Designing a nanobody against an archaeal Sm-like protein

How does a binder hold a surface where oily side chains lie among charges of both signs? Covering the oily groups is favorable, but any charged group that loses its water needs a new partner. This is the problem posed by a patch of helix and strand on the putative snRNP Sm-like protein of Aeropyrum pernix.

The target: MSGPITLPTLRMMLDYVDTPVLVKLKSGLRIKGVLKTYDQHLNIILGDAEEIGETSIRRLGLTLVRGDSVVVITPAA

The starting nanobody: QLQLVESGGGLVQAGGSMRLSCAASRNIDIRSMGWHRQAPGKQRELVAKIAGERIYYADSVKGRFTISRDNTKNTVYLQMNSLKVEDTAVYYCAAHLDTTLGRYWGQGTQVTVSS

Folding the sequences together gives this model.
Amino acid sequence: MSGPITLPTLRMMLDYVDTPVLVKLKSGLRIKGVLKTYDQHLNIILGDAEEIGETSIRRLGLTLVRGDSVVVITPAA
Amino acid sequence: QLQLVESGGGLVQAGGSMRLSCAASRNIDIRSMGWHRQAPGKQRELVAKIAGERIYYADSVKGRFTISRDNTKNTVYLQMNSLKVEDTAVYYCAAHLDTTLGRYWGQGTQVTVSS
Repeated sequence: MSGPITLPTLRMMLDYVDTPVLVKLKSGLRIKGVLKTYDQHLNIILGDAEEIGETSIRRLGLTLVRGDSVVVITPAA
Repeated sequence: QLQLVESGGGLVQAGGSMRLSCAASRNIDIRSMGWHRQAPGKQRELVAKIAGERIYYADSVKGRFTISRDNTKNTVYLQMNSLKVEDTAVYYCAAHLDTTLGRYWGQGTQVTVSS
């Protein structure tokens, strides 16, 4: 059973809004993009998103990432 | 209700400087304040933001613009140096409160950079 978003988590996400972030997924996939918005389940929308591979970068554009797939979100710049 | 009042816009020659100010109407739990801009025919974009101790600048303005915050006056400033024609836009102050997903906007101030 998932719980509600906490104040410390909300503050961190607010600090990142409109700025570039790096998102690591449970699959090991890494996505860089501008954090546009998120909801209480940490589903996020990234603008100008890019999939970061070991040797290549694939452009994704506007991308929805489901919160249940996210392991960590960090600043990218 | 939080109100944001921008000031300092106007006309300036390329290479010149301008300082924008944004004052919040009351002293409340504001987590972040920043500046966005919207040029004609383009989407609104973040220019600079202060959130806690983090400061962010868009690549297009790094080294030319400086954001600062006076917590005693609940005011954020944007110092814009080495202005270019492409900096011409309506500049909007934005703020987020600690406990909301919502964003508060000012009414905007026009900055016009002439060659």

All structures and binding changes here are computational predictions, not observations. Residues are numbered sequentially along each chain, without an antibody numbering scheme. Each step mutates the template, meaning the best nanobody so far.

1. In the binder's CDR3, His96 rests against target Leu14 and Val17, Thr99 grazes target Leu10, and Leu101 meets target Tyr38. Do H96K, T99D and L101Y together improve affinity? No, predicted affinity drops sharply, and the template stays. The variant has no reliable placement on the target, so contacts cannot show which mutation is responsible.

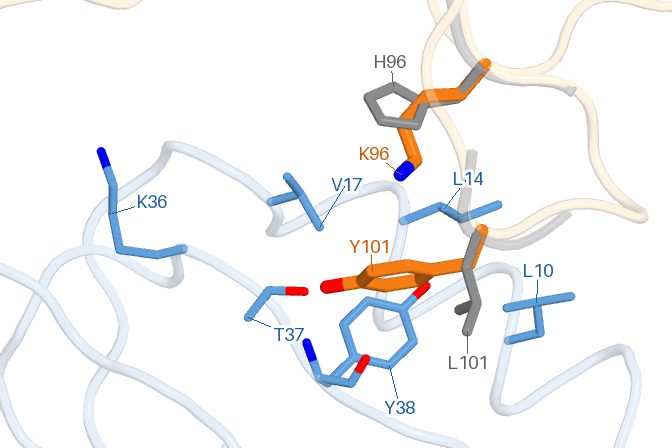
L101Y and H96K overlaid on the earlier pose, with old side chains gray, new ones orange, and target Leu10, Leu14, Val17, Lys36, Thr37 and Tyr38 blue. These views use one predicted model apiece and draw its polar contacts as dashes; the text counts only contacts that most of the models share.

2. Is H96Y, replacing only the histidine beside target Leu14 and Val17, worth pursuing? Yes, it is predicted to bind far better and becomes the template. Tyr96 keeps both contacts and also reaches target Asp18, with which it forms a hydrogen bond. Its ring probably suits the oily pair while its hydroxyl satisfies the acid. Binder Arg31 also gains a hydrogen bond to the backbone of target Arg11.

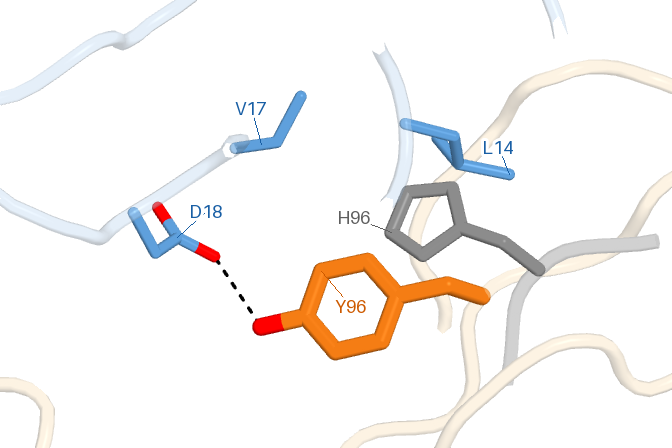
H96Y with target Leu14, Val17 and Asp18.

3. Binder Arg54, in CDR2, forms a salt bridge with target Asp15, Tyr96 covers target Leu14, Val17 and Asp18, and Asp98 touches target Arg11. Is a variant with R54K, Y96V and D98E better, worse or the same? Much worse in the prediction, so it is dropped. No dependable complex emerges. Valine lacks tyrosine's reach and hydroxyl, but the other mutations may contribute.

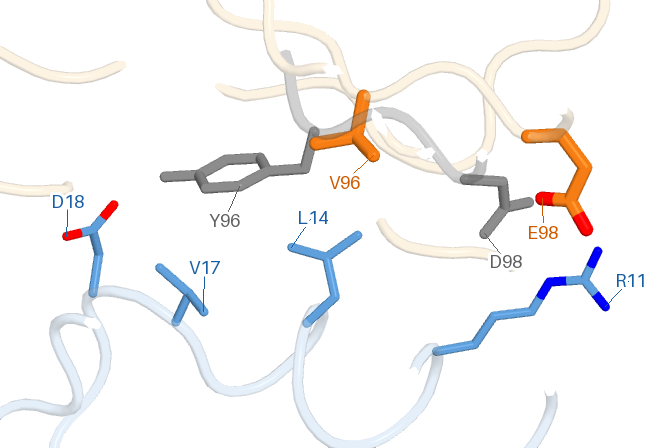
Y96V and D98E with target Arg11, Leu14, Val17 and Asp18.

4. Arg103, in CDR3, makes a salt bridge with target Asp18 and lies near the positive charge of target Lys36. Does R103K gain affinity? No, predicted affinity is about unchanged, and arginine stays. Lysine preserves the salt bridge, which seems sufficient in this template.

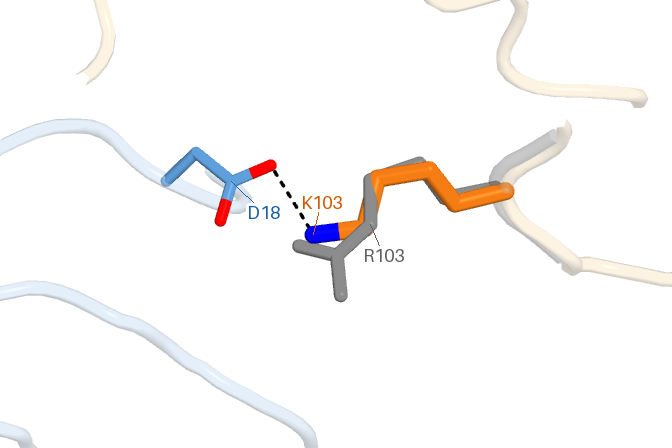
R103K with target Asp18.

5. In CDR3, Leu97 brushes target Leu14, Asp98 meets target Arg11, and Leu101 lies against target Leu10 and Arg11. Do L97F, D98R and L101N improve affinity? No, computed affinity holds roughly steady, and none is kept. The Phe97 backbone hydrogen-bonds to target Arg11, Arg98 skims target Leu14, and Asn101 has no lasting contact. Gains elsewhere, including a salt bridge from binder Asp29 to target Arg11, may offset the lost packing.

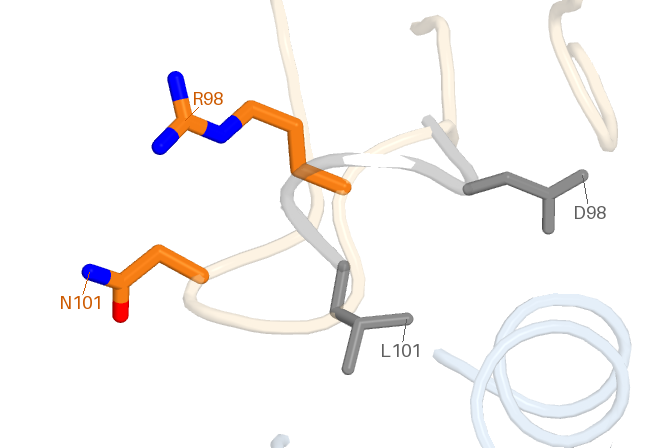
L101N and D98R, with the old binder overlaid on the new pose.

6. Ser32, in CDR1, only just reaches target Asp15. Is S32T worth pursuing? No, it is predicted to bind far worse, and serine stays. Thr32 lightly touches target Leu14 and Asp15, while neighboring Arg31 loses its contact with target Leu14 and its bond to the target's Arg11 backbone. The extra methyl group may nudge the loop out of position.

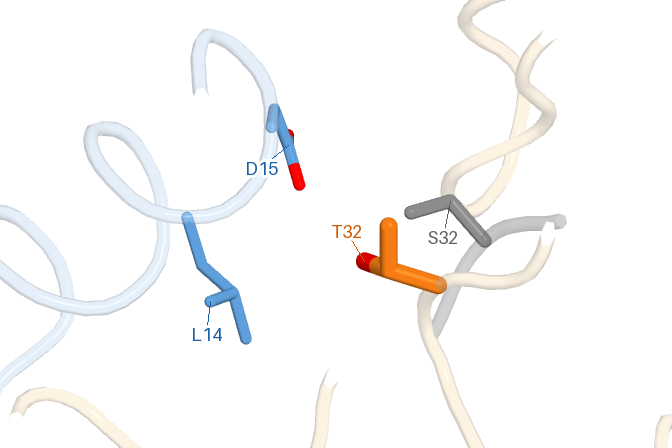
S32T with target Leu14 and Asp15.

7. Tyr56, in CDR2, lies across target Thr19, Pro20 and Ala77, while binder Leu101 meets target Leu10 and Arg11, and Arg103 pairs with target Asp18. How does a variant with Y56L, L101I and R103N compare? Modelled binding is much worse, and the template stands. With no trustworthy structure, the lost ring and the lost charge are both plausible causes.

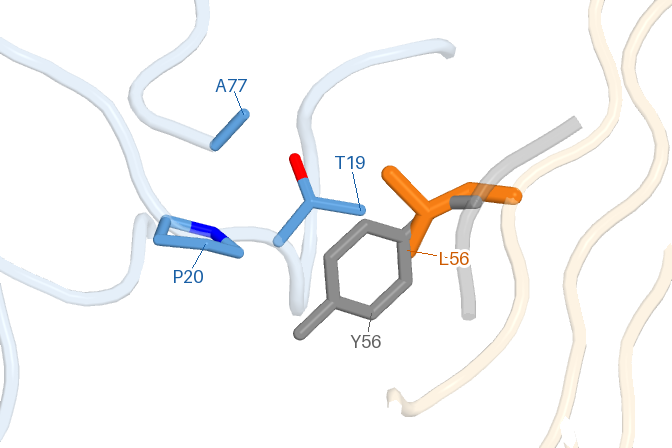
Y56L with target Thr19, Pro20 and Ala77.

8. Arg31, in CDR1, contacts target Arg11 and Leu14 and forms a salt bridge with target Asp15. Binder Leu101 touches target Leu10 and Arg11, while Gly102 has no regular partner. Do R31Q, L101G and G102R gain affinity? Yes, predicted affinity improves, and all three enter the template. Gln31 hydrogen-bonds to target Asp15 and the Arg11 backbone, Gly101 makes only glancing contacts, and Arg102 makes none that persists. Binder Thr99 now engages target Leu10 and Tyr38, and Arg103 bonds to the backbone of target Lys36. CDR3 may settle more comfortably, though no single mutation can take the credit.

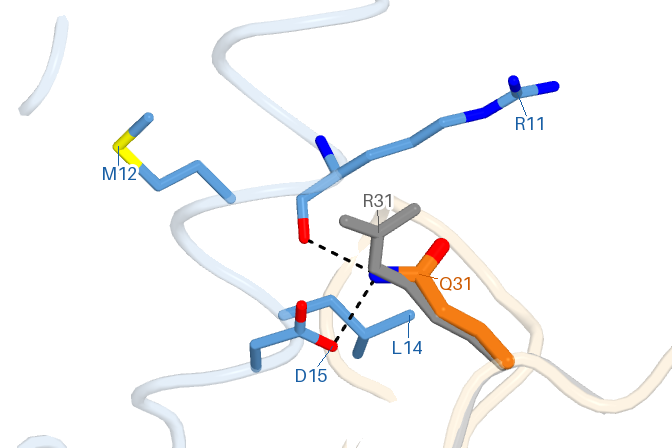
R31Q with target Arg11, Met12, Leu14 and Asp15.

9. Binder Arg103 now holds both target Asp18 and the Lys36 backbone. Does R103N improve affinity? No, computed affinity falls steeply, and arginine stays. The nanobody adopts a different pose, with Asn103 touching target Ala76 and bonding to the backbones of target Pro75 and Ala77. A short, neutral side chain apparently cannot anchor the earlier arrangement.

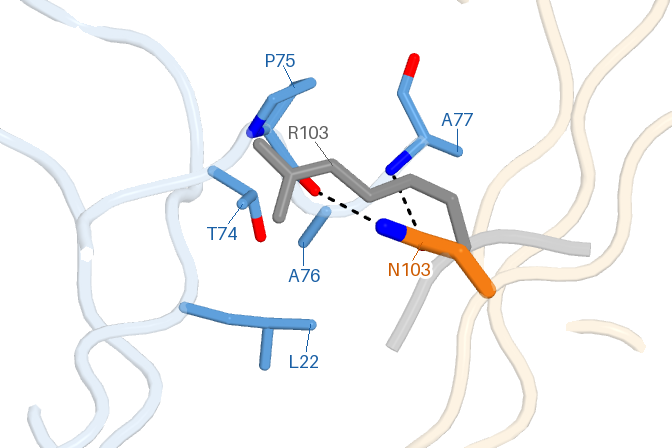
R103N with target Leu22, Thr74, Pro75, Ala76 and Ala77, the old binder overlaid on the new pose.

10. Binder Arg54 skims target Asp15, Tyr16 and Pro75, Asp98 grazes target Leu14 and Tyr38, and Arg103 holds target Asp18 and Lys36. Is combining R54Y, D98L and R103N worthwhile? No, predicted binding is far weaker, and nothing carries forward. The binding position is uncertain, but step 9 suggests that R103N could suffice to explain the loss.

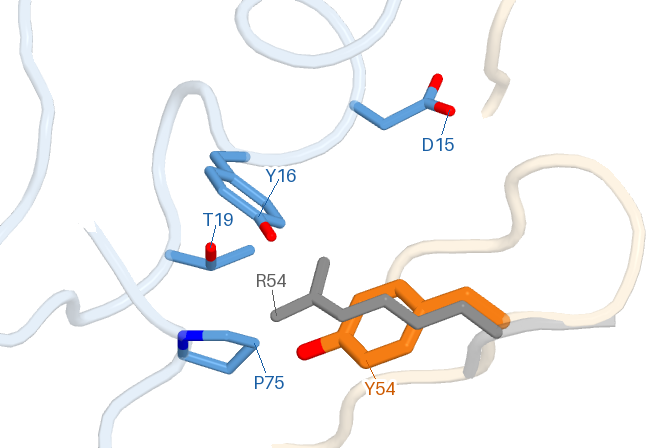
R54Y overlaid on the earlier pose, with target Asp15, Tyr16, Thr19 and Pro75.

11. R103Q puts a longer amide than asparagine in place of the arginine linking target Asp18 and Lys36. Is it better, worse or the same as the template? Far worse by prediction, and it is discarded. No convincing pose is found. Glutamine cannot form a salt bridge, which likely matters here.

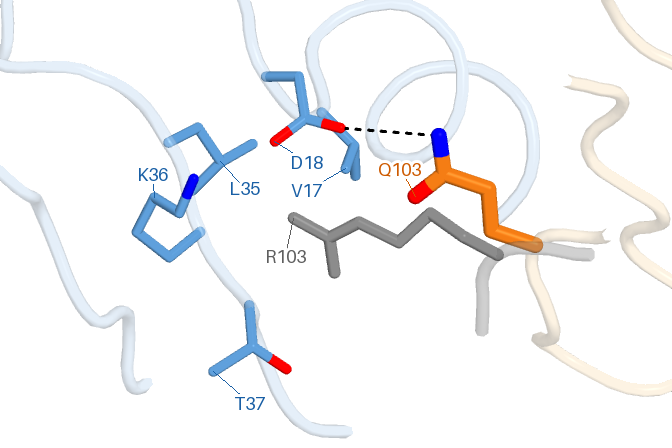
R103Q with target Val17, Asp18, Leu35, Lys36 and Thr37.

12. Ile28, in CDR1, has no sustained contact with the target. Is I28F a gain-of-affinity mutation? Yes, predicted affinity improves, and this becomes the template. Phe28 has no steady contact either, but the backbone of binder Gly101 gains a hydrogen bond to target Tyr38. The effect may be indirect, through loop shape, as contacts at the mutated site do not explain it.

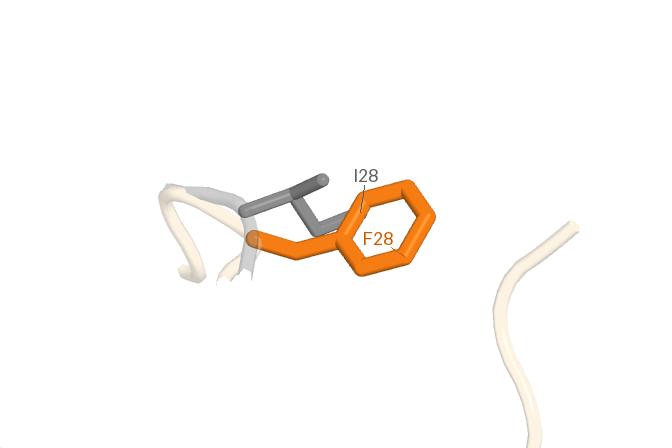
A close view of I28F.

13. Binder Gln31 lies against target Arg11 and Leu14, hydrogen-bonding to the former's backbone and to target Asp15. Does Q31E improve affinity? No, modelled affinity drops greatly, so glutamine stays. Glu31 touches target Leu14 and Asp15 but loses both hydrogen bonds. Although similar in shape, it lacks a side-chain donor and probably repels that aspartate.

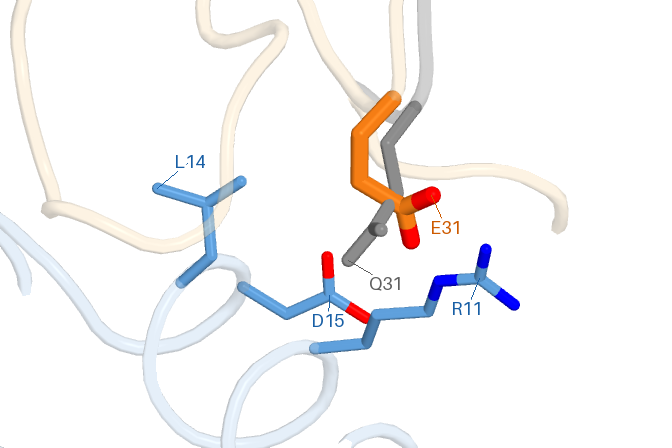
Q31E with target Arg11, Leu14 and Asp15.

14. Binder Gly101 bonds through its backbone to target Tyr38. Is G101D worth pursuing? No, it is expected to bind much worse and is set aside. Asp101 hardly reaches target Thr37, and binder positions 99 and 101 both lose their bonds to target Tyr38. The added side chain may distort CDR3, outweighing a new salt bridge between binder Asp98 and target Arg11.

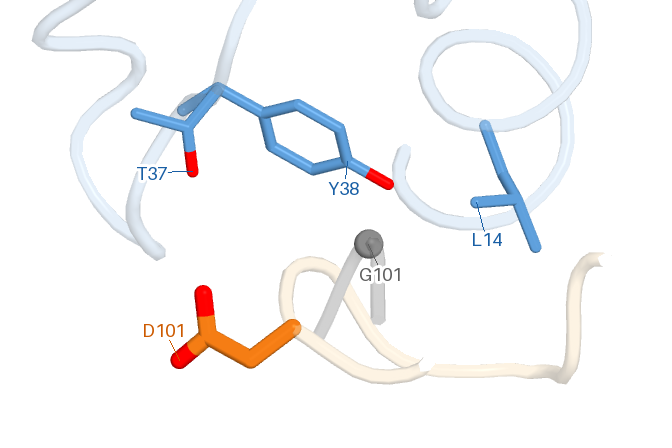
G101D with target Leu14, Thr37 and Tyr38.

15. R103Y places an aromatic ring where arginine joins target Asp18 and the Lys36 backbone. Is binding better, worse or the same? Far worse, as computed, and the template is unchanged. The variant cannot be placed reliably. Tyrosine's bulk and hydroxyl presumably do not replace a positive charge.

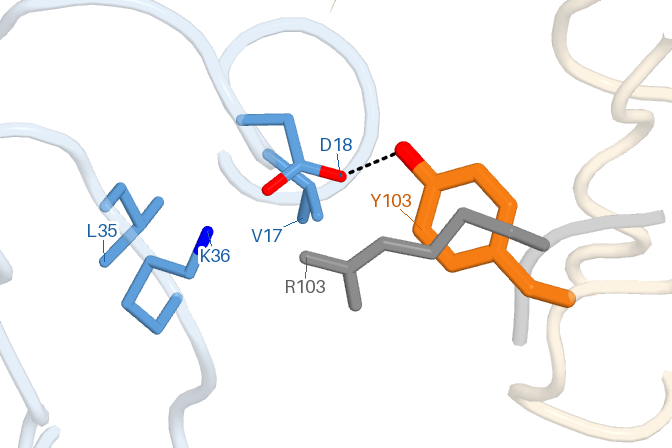
R103Y with target Val17, Asp18, Leu35 and Lys36.

16. Does R103K gain affinity in the present template, where Arg103 engages both target Asp18 and the Lys36 backbone? No, it greatly reduces predicted affinity, and arginine stays. Lys103 keeps the salt bridge but not the backbone bond, and hydrogen bonds from binder His36 to target Asp18 and from Gly101 to target Tyr38 disappear. In step 4 there was no Lys36 bond to lose. Arginine's branched tip probably serves two partners in a way that lysine's cannot.

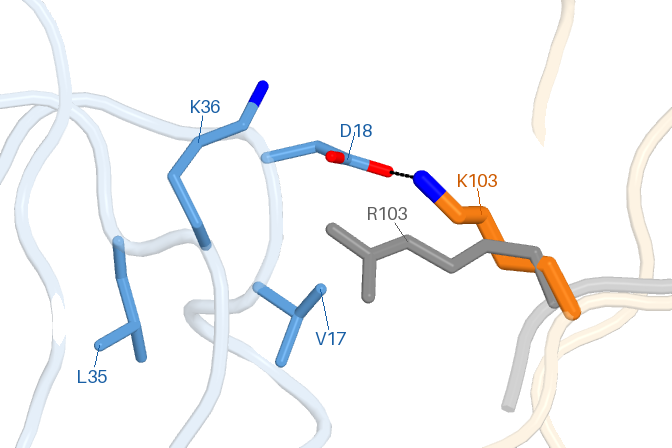
R103K with target Val17, Asp18, Leu35 and Lys36.

17. Binder Asp98 makes only faint contact with target Leu14 and Tyr38. Does D98K improve affinity? No, predicted affinity falls sharply, and aspartate stays. Lys98 brushes target Pro4, Ile5 and Leu14, while both CDR3 backbone bonds to target Tyr38 vanish and Thr99 leaves target Leu10. Asp98 may help maintain the loop's shape in this template.

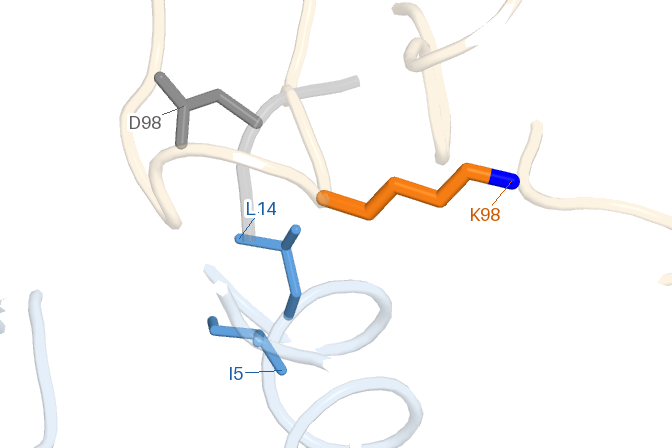
D98K with target Ile5 and Leu14.

The best design comes from step 12, carries I28F, R31Q, H96Y, L101G and G102R, and is predicted to bind far better than the starting nanobody.

Its sequence: QLQLVESGGGLVQAGGSMRLSCAASRNFDIQSMGWHRQAPGKQRELVAKIAGERIYYADSVKGRFTISRDNTKNTVYLQMNSLKVEDTAVYYCAAYLDTTGRRYWGQGTQVTVSS

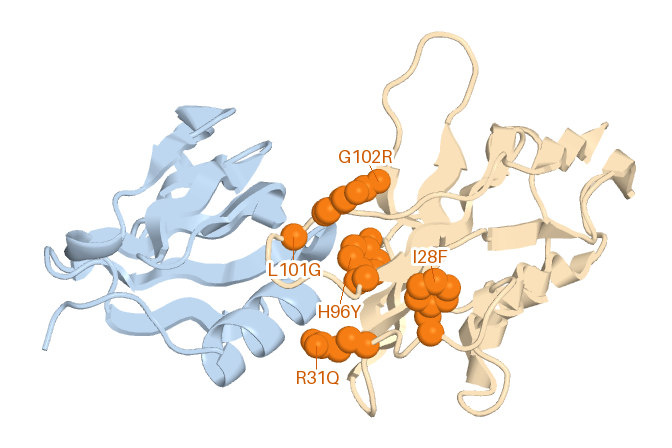
The final complex, with the target pale blue, the binder pale orange and side chains that differ from the start as orange spheres.

What does this target want? The predictions favor surrounding its Asp18 with partners while covering its Leu14 and Val17. Tyrosine at binder position 96 does both, and arginine at 103 ties target Asp18 to the Lys36 backbone. At position 31 they favor a hydrogen-bond donor such as glutamine facing target Asp15. Glycine at 101 suits a CDR3 whose backbone meets target Tyr38, and phenylalanine at 28 seems to help indirectly. Binder His36, Leu46, Lys49, Ala51, Arg54 and Tyr56 complete the modelled interface, though none is tested alone.

The predictions disfavor acids at 31 and 101, neutral side chains at 103, and even lysine there once the target's Lys36 backbone is engaged. They also warn against threonine at 32 and lysine at 98, where residues that scarcely meet the target can still cost their neighbors' contacts.